Student: The target is Ubiquitin-related modifier 1: MSLTIPITVDFSGGLEMLFSNKRRHSLSIPALFTEEKDGKGEGEGEGEEEDKGKPVTIAFLVDYLCKNFMKDPRSDLFVLDGHIRPGILVLINEADWELEGEETYEIQAGDNILFVSTLHGG

The starting design is an 88-residue minibinder: NEREEVRRVVREQKELEELYFELIRQTREEIANGSGEDRAELKETLRKILKAFKKLLKIYLEFLEDYERGGGRRALRRFRARRRRFAQ

A model of the two together, with the target as the first chain:
Amino acid sequence: MSLTIPITVDFSGGLEMLFSNKRRHSLSIPALFTEEKDGKGEGEGEGEEEDKGKPVTIAFLVDYLCKNFMKDPRSDLFVLDGHIRPGILVLINEADWELEGEETYEIQAGDNILFVSTLHGG
Amino acid sequence: NEREEVRRVVREQKELEELYFELIRQTREEIANGSGEDRAELKETLRKILKAFKKLLKIYLEFLEDYERGGGRRALRRFRARRRRFAQ
């Protein structure tokens, strides 16, 4: 019942400081998640065809990283109001997440998700 | 000395990352303001920029990993070679 998919998450530009100064994380994340029915039935690519849960997305991953891997209390350098801080670049493999659906992108096994920030005083 | 060389590598990498970040931001703005045909070309341009940027970051991150695990000058030499090949 507990399906997982392997992914790699990379942090750069200073964001790695929030996650134990570790830049590359090899993770096995749930392939599906169940949360309050939110009414978003798209992305029916997989899951076994039936409603055993929704495919995990970048939105899920971001929350997952904050809850399970963020050791630094300065979470607002990464997430604001439940969303990736606007100045952070997110790459899904070689593509800008803005072109792939942003928070709604359904994560695939083998994906590499890169989060980059330029942490400077401006 | 070796530590100073590493600091210079880190600084240079951050400067390059900032330049790429700004280029990407500008390209995104052009896509948002462009017409359908211009947008398609700009999106392809953005994809090429992001591919290059991701490779630049990969080379650097692997260098940092290598160096932190005791690679010393060998890590620096490999990094310089990879950076040079990347520029070609």

How does it sit on the target?

Tutor: The predictions cannot place it reliably. All structures and binding outcomes here are computed, with no experiment behind them.

Student: What does L50R, in the binder's second helix, do?

Tutor: It is predicted to weaken binding. Neither version has a dependable pose, so contacts cannot say why. The start remains our reference, the best design so far.

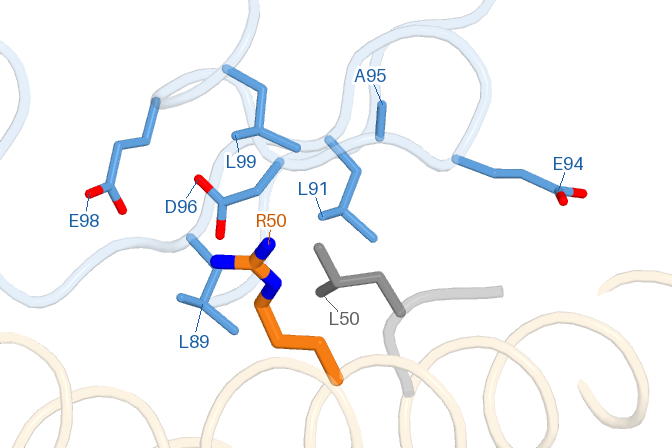
L50R near target Leu91 and Asp96, with the old side chain gray, the new one orange and target residues blue. In every panel, a dashed line is a polar contact in that particular model; the text goes by what most predictions agree on, which may be fewer bonds.

Student: And L61F with E62D, further along that helix?

Tutor: Computed binding is about the same. An aromatic ring and a shorter acid leave the placement uncertain, and neither is kept.

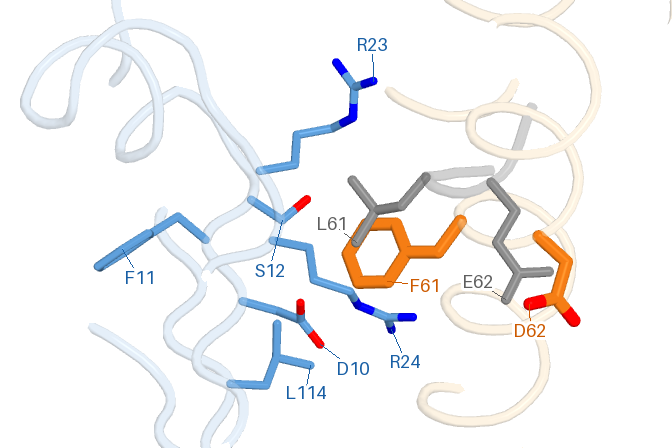
L61F and E62D with target Asp10, Arg23 and Arg24.

Student: What about R28H in the first helix, with L64M in the second?

Tutor: That is a predicted loss. There is still no settled interface to explain it, and both are dropped.

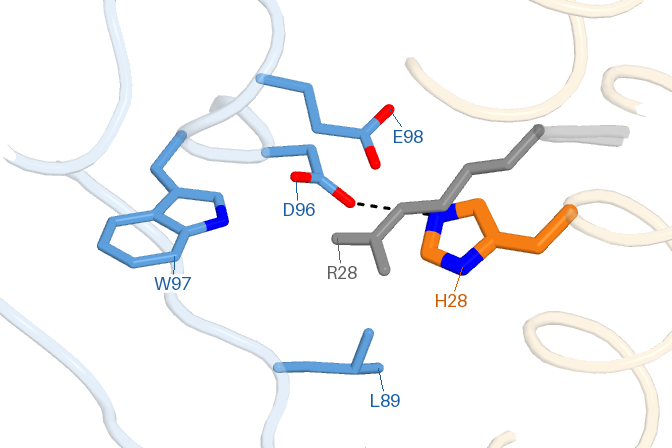
R28H with target Asp96, Trp97 and Glu98.

Student: How does E65L fare?

Tutor: Computed binding goes down. A second-helix acid becomes hydrophobic, but without a trustworthy pose the cause is unclear.

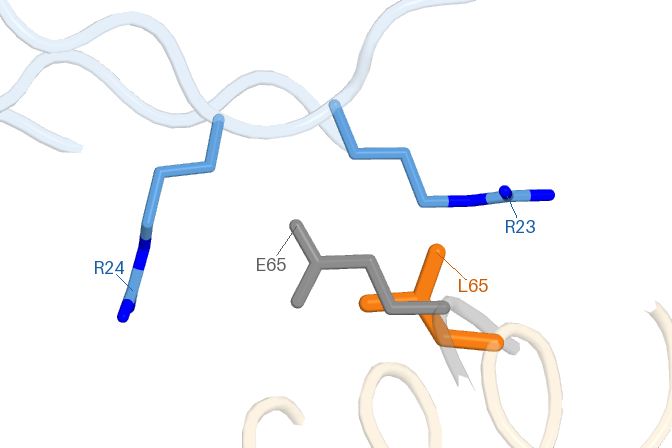
E65L with target Arg23 and Arg24.

Student: What happens with L50T?

Tutor: It is a predicted gain and becomes the reference. The binder now has a defined pose, with its Thr50 against target Leu91 and Asp96 and hydrogen-bonded to the backbone of target Glu94. Threonine's compact pairing of methyl and hydroxyl plausibly suits this partly polar spot better than leucine or the long arginine.

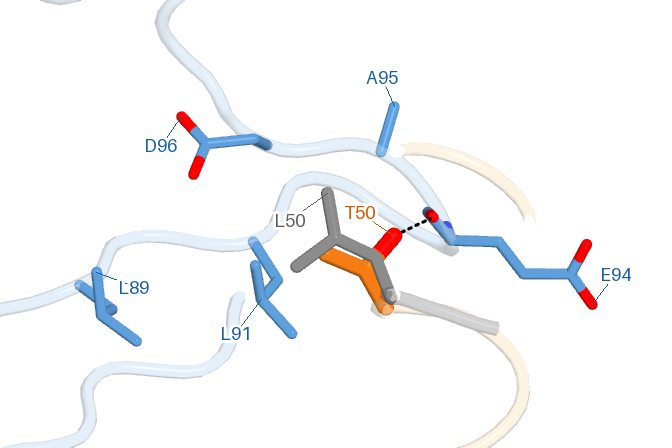
L50T with target Leu91, Glu94 and Asp96.

Student: With that in place, what do R28N and L46V do?

Tutor: They are predicted to destabilize the complex greatly, and the pose becomes uncertain again. In the reference, binder Arg28 forms salt bridges with target Asp96 and Glu98, while binder Leu46 rests against target Asp96 and Leu99. Shortening either could be responsible.

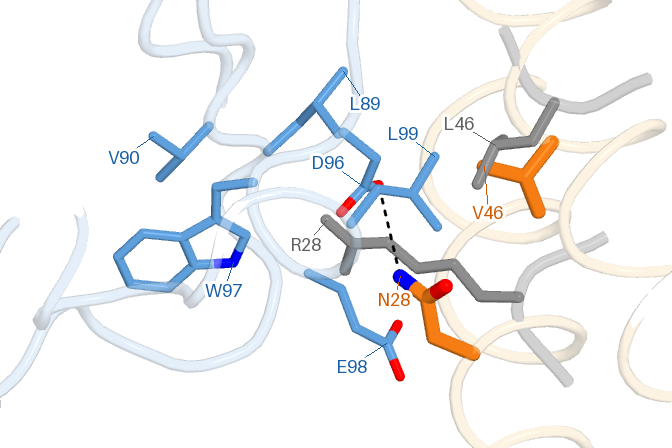
R28N and L46V with target Asp96, Glu98 and Leu99.

Student: And R28Y alone?

Tutor: A large predicted loss, again with no reliable placement. Tyrosine cannot replace those salt bridges, which suggests that the target's acidic patch needs a positive partner.

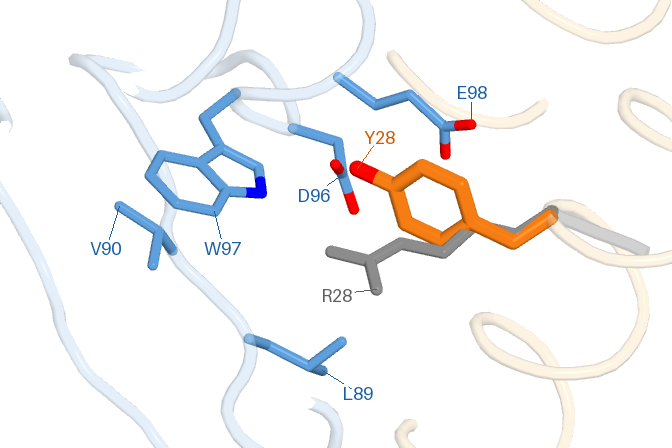
R28Y laid onto the earlier design's pose, near target Asp96 and Glu98.

Student: What about K14F with K51D?

Tutor: Computed binding drops sharply, and the pose is lost. In the reference, binder Lys14 touches target His120, and binder Lys51 touches target Glu94. An aspartate might repel that glutamate, though the two mutations cannot be separated.

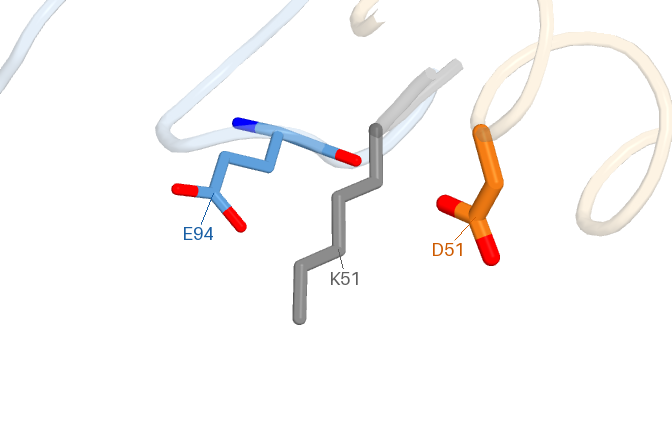
K51D with target Glu94.

Student: How does F53L, in the second helix, do?

Tutor: It is predicted to bind better and is carried forward. Binder Phe53 lies against target Val116, whereas its replacement only grazes target Leu89, and binder Leu57 takes over the valine. Removing bulk may let the helix settle more comfortably.

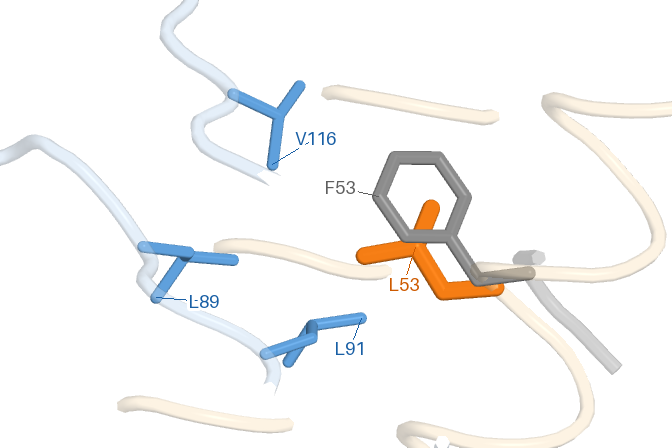
F53L with target Leu89, Leu91 and Val116.

Student: And F21H, in the first helix?

Tutor: That is predicted to weaken binding greatly. Binder Phe21 covers target Leu89, Val116, Ser117 and Thr118, while histidine keeps only the leucine and threonine. A smaller, more polar ring probably covers this largely nonpolar patch poorly.

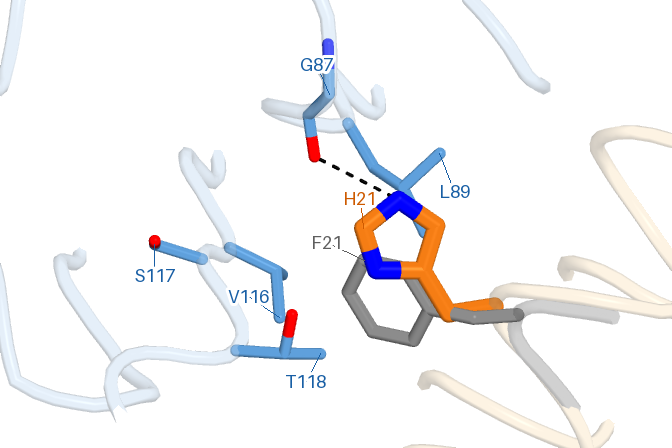
F21H with target Leu89, Val116, Ser117 and Thr118.

Student: What comes of K14Q together with L61F?

Tutor: Computed binding goes up, and both join the reference. Binder Gln14 rests on target His120, which the lysine by now only brushes. Binder Phe61 meets target Arg23, as the leucine does. L61F also appears in the earlier neutral pair, on a binder without a clear pose, so the credit stays unassigned.

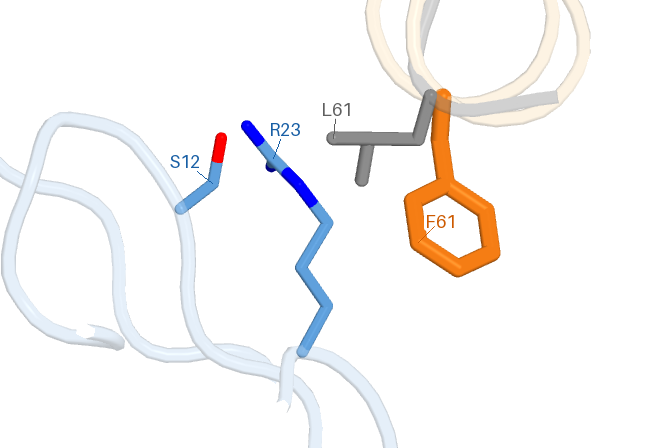
L61F with target Ser12 and Arg23.

Student: What about Q14H with F21W?

Tutor: A large predicted loss. Binder His14 leaves target His120 and just skims Leu119. Binder Trp21 contacts target Gly87, Ile88 and Leu89 and hydrogen-bonds to Thr118, but the pose shifts. Although binder Leu57 gains target Thr118, binder Ile24 loses target Leu89, binder Arg47 loses its salt bridge to target Glu100, and binder Thr50 loses its hydrogen bond. The bigger ring may be displacing the helices, though it is not changed alone.

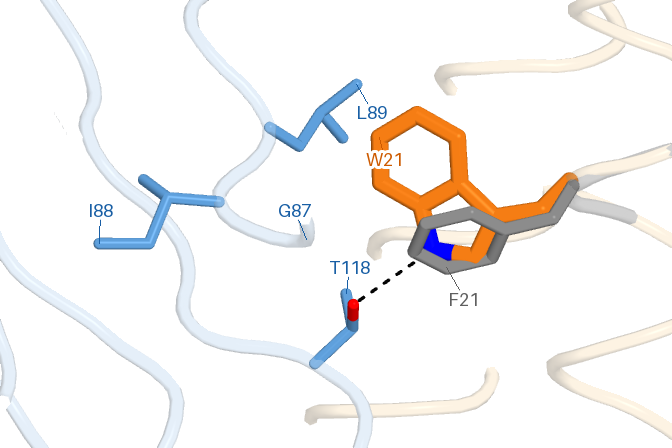
F21W with target Gly87, Ile88, Leu89 and Thr118, the old binder laid onto the new pose.

Student: What does L42A do?

Tutor: Computed binding is essentially unchanged, and the reference stays. Neither side chain at this second-helix position makes lasting contact with the target.

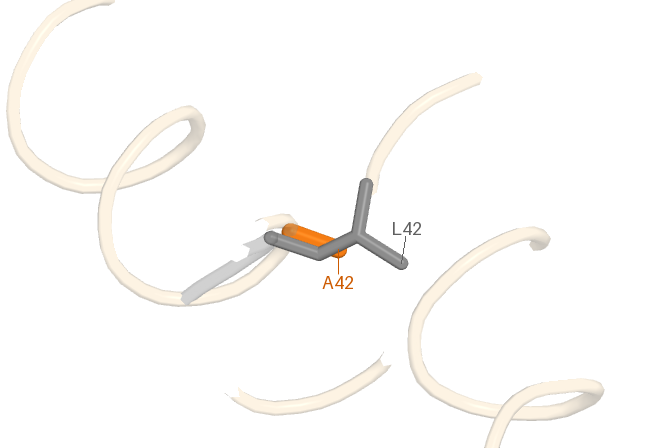
L42A, with no target residue close enough to draw.

Student: And E17D with L57I, one in each helix?

Tutor: They are predicted to strengthen binding greatly, giving a new reference. Binder Glu17 hardly reaches target His120, whereas Asp17 sits against target Val116. Binder position 57 moves from that valine to target Leu114. Binder Glu18 now lies against target Leu119 and hydrogen-bonds to its backbone and to target His120, while binder Phe21 gives up target Val116 and Ser117. The pair seems to improve the fit against the target's loop, but neither mutation can claim that alone.

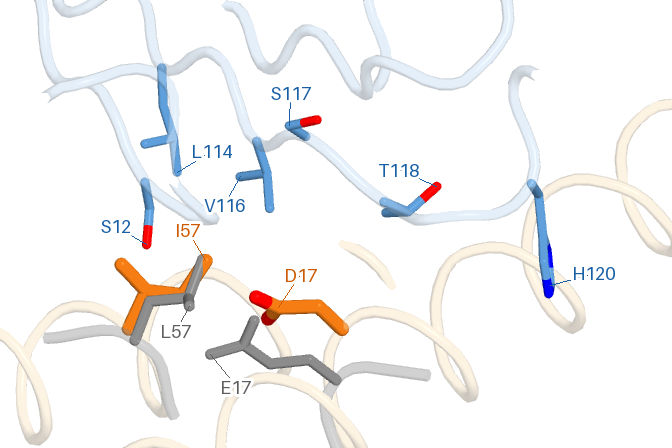
E17D and L57I with target Leu114, Val116 and His120.

Student: How do L46S and R47K fare?

Tutor: The design is predicted to bind far worse. Binder Ser46 scarcely reaches target Asp96 and Leu99, which the leucine covers. Binder Lys47 only grazes target Glu94 and Leu99, without arginine's salt bridge to target Glu100. Binder Ile24 gains target Asp96, but binder Glu18 and Phe21 lose target Leu119 and His120, respectively. Shorter side chains here may loosen the whole interface.

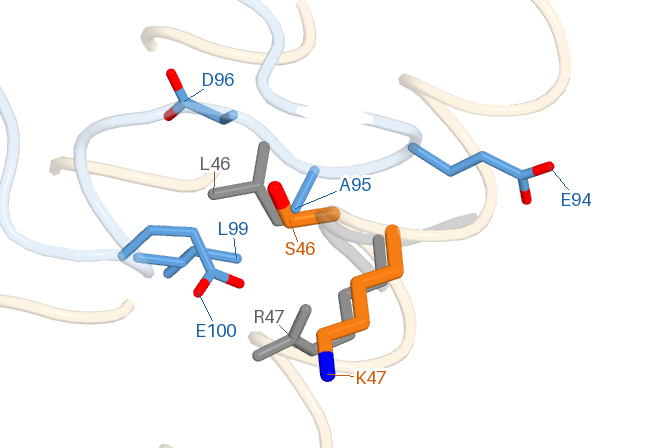
L46S and R47K with target Asp96, Leu99 and Glu100.

Student: And L46Y by itself?

Tutor: Computed binding falls steeply. Tyrosine keeps both of leucine's partners and adds a hydrogen bond to target Asp96. However, binder Glu18 again loses target Leu119, and binder Phe21 trades target Gly87 for Val116. The extra bulk probably disturbs distant contacts worth more than the new bond.

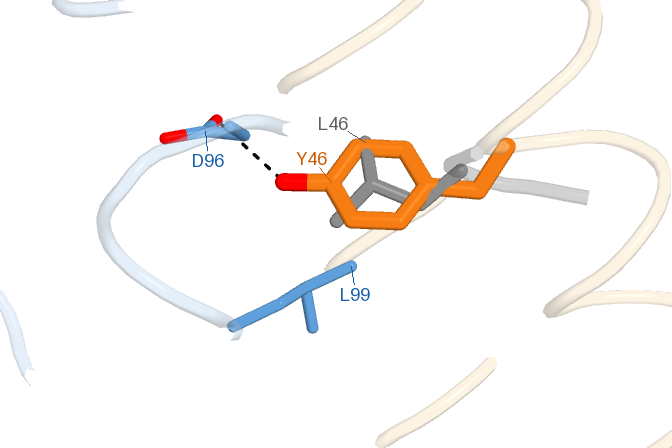
L46Y with target Asp96 and Leu99.

Student: What about E22L with F61Y?

Tutor: They are predicted to destabilize the complex. Binder position 22 loses its faint touch on target His120. Binder Phe61 by now spans target Asp10, Ser12, Arg23 and Arg24. Tyrosine keeps only Asp10 and Arg23 of these, while hydrogen-bonding to the backbone of target Phe11, and binder Ile57 gains target Val116. The narrower packing may be the cost, but E22L could contribute.

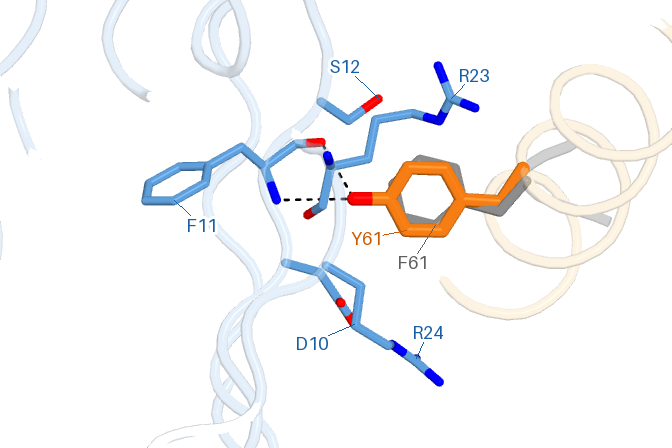
F61Y with target Asp10, Phe11, Ser12, Arg23 and Arg24.

Student: And K54W with E65R?

Tutor: Computed binding holds about level, so neither is kept. Binder Lys54 lies across target Leu91 and Leu114, hydrogen-bonding to target Asn112 and the backbone of Asn93. Tryptophan touches all four plus target Glu94 without those bonds, and binder Ile57 gains target Val116, so packing may offset the lost bonds. Binder position 65 only skims target Arg23 either way.

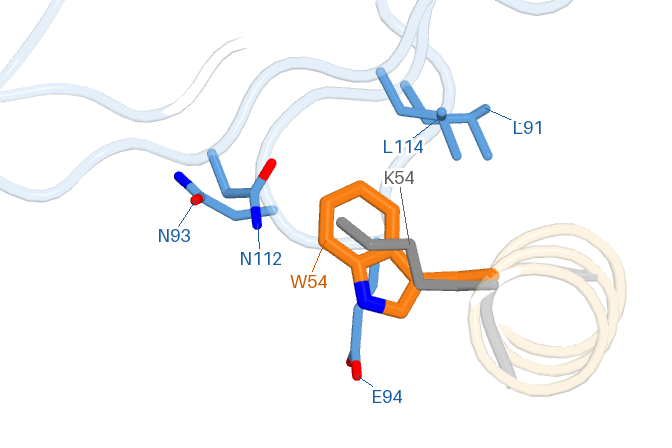
K54W with target Leu91, Asn93, Asn112 and Leu114.

Student: Which design comes out best overall?

Tutor: The one carrying K14Q, E17D, L50T, F53L, L57I and L61F: NEREEVRRVVREQQELDELYFELIRQTREEIANGSGEDRAELKETLRKITKALKKLIKIYFEFLEDYERGGGRRALRRFRARRRRFAQ

It has a confidently modelled interface and is predicted to bind far better than the start.

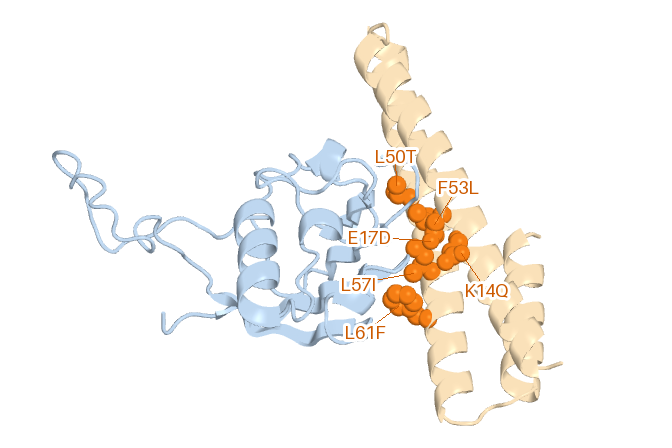
The final complex, with the target pale blue, the binder pale orange and side chains that differ from the start as orange spheres.

Student: So what does this target want from a binder?

Tutor: The predictions favor positive charges facing its acids: binder Arg28 at target Asp96, and binder Arg47 at target Glu100. Nearby, they favor a small, hydrogen-bonding threonine at binder position 50 and a medium-sized leucine at 46.

Over the target's strands, they favor binder Phe21 on target Leu89, and leucine over phenylalanine at binder position 53. Binder position 54 accepts lysine or, in the pair tried, tryptophan. Binder Asp17, Ile57 and Phe61 add packing, though each arrives with another mutation. At the edges, binder Glu18 holds target Leu119 and His120, and binder Glu68 pairs with target Arg23.

On the binder, the predictions argue against removing the charge at 28, or placing arginine at 50, histidine at 21 or tyrosine at 46. They also disfavor bulkier residues that add a hydrogen bond while giving up contacts elsewhere.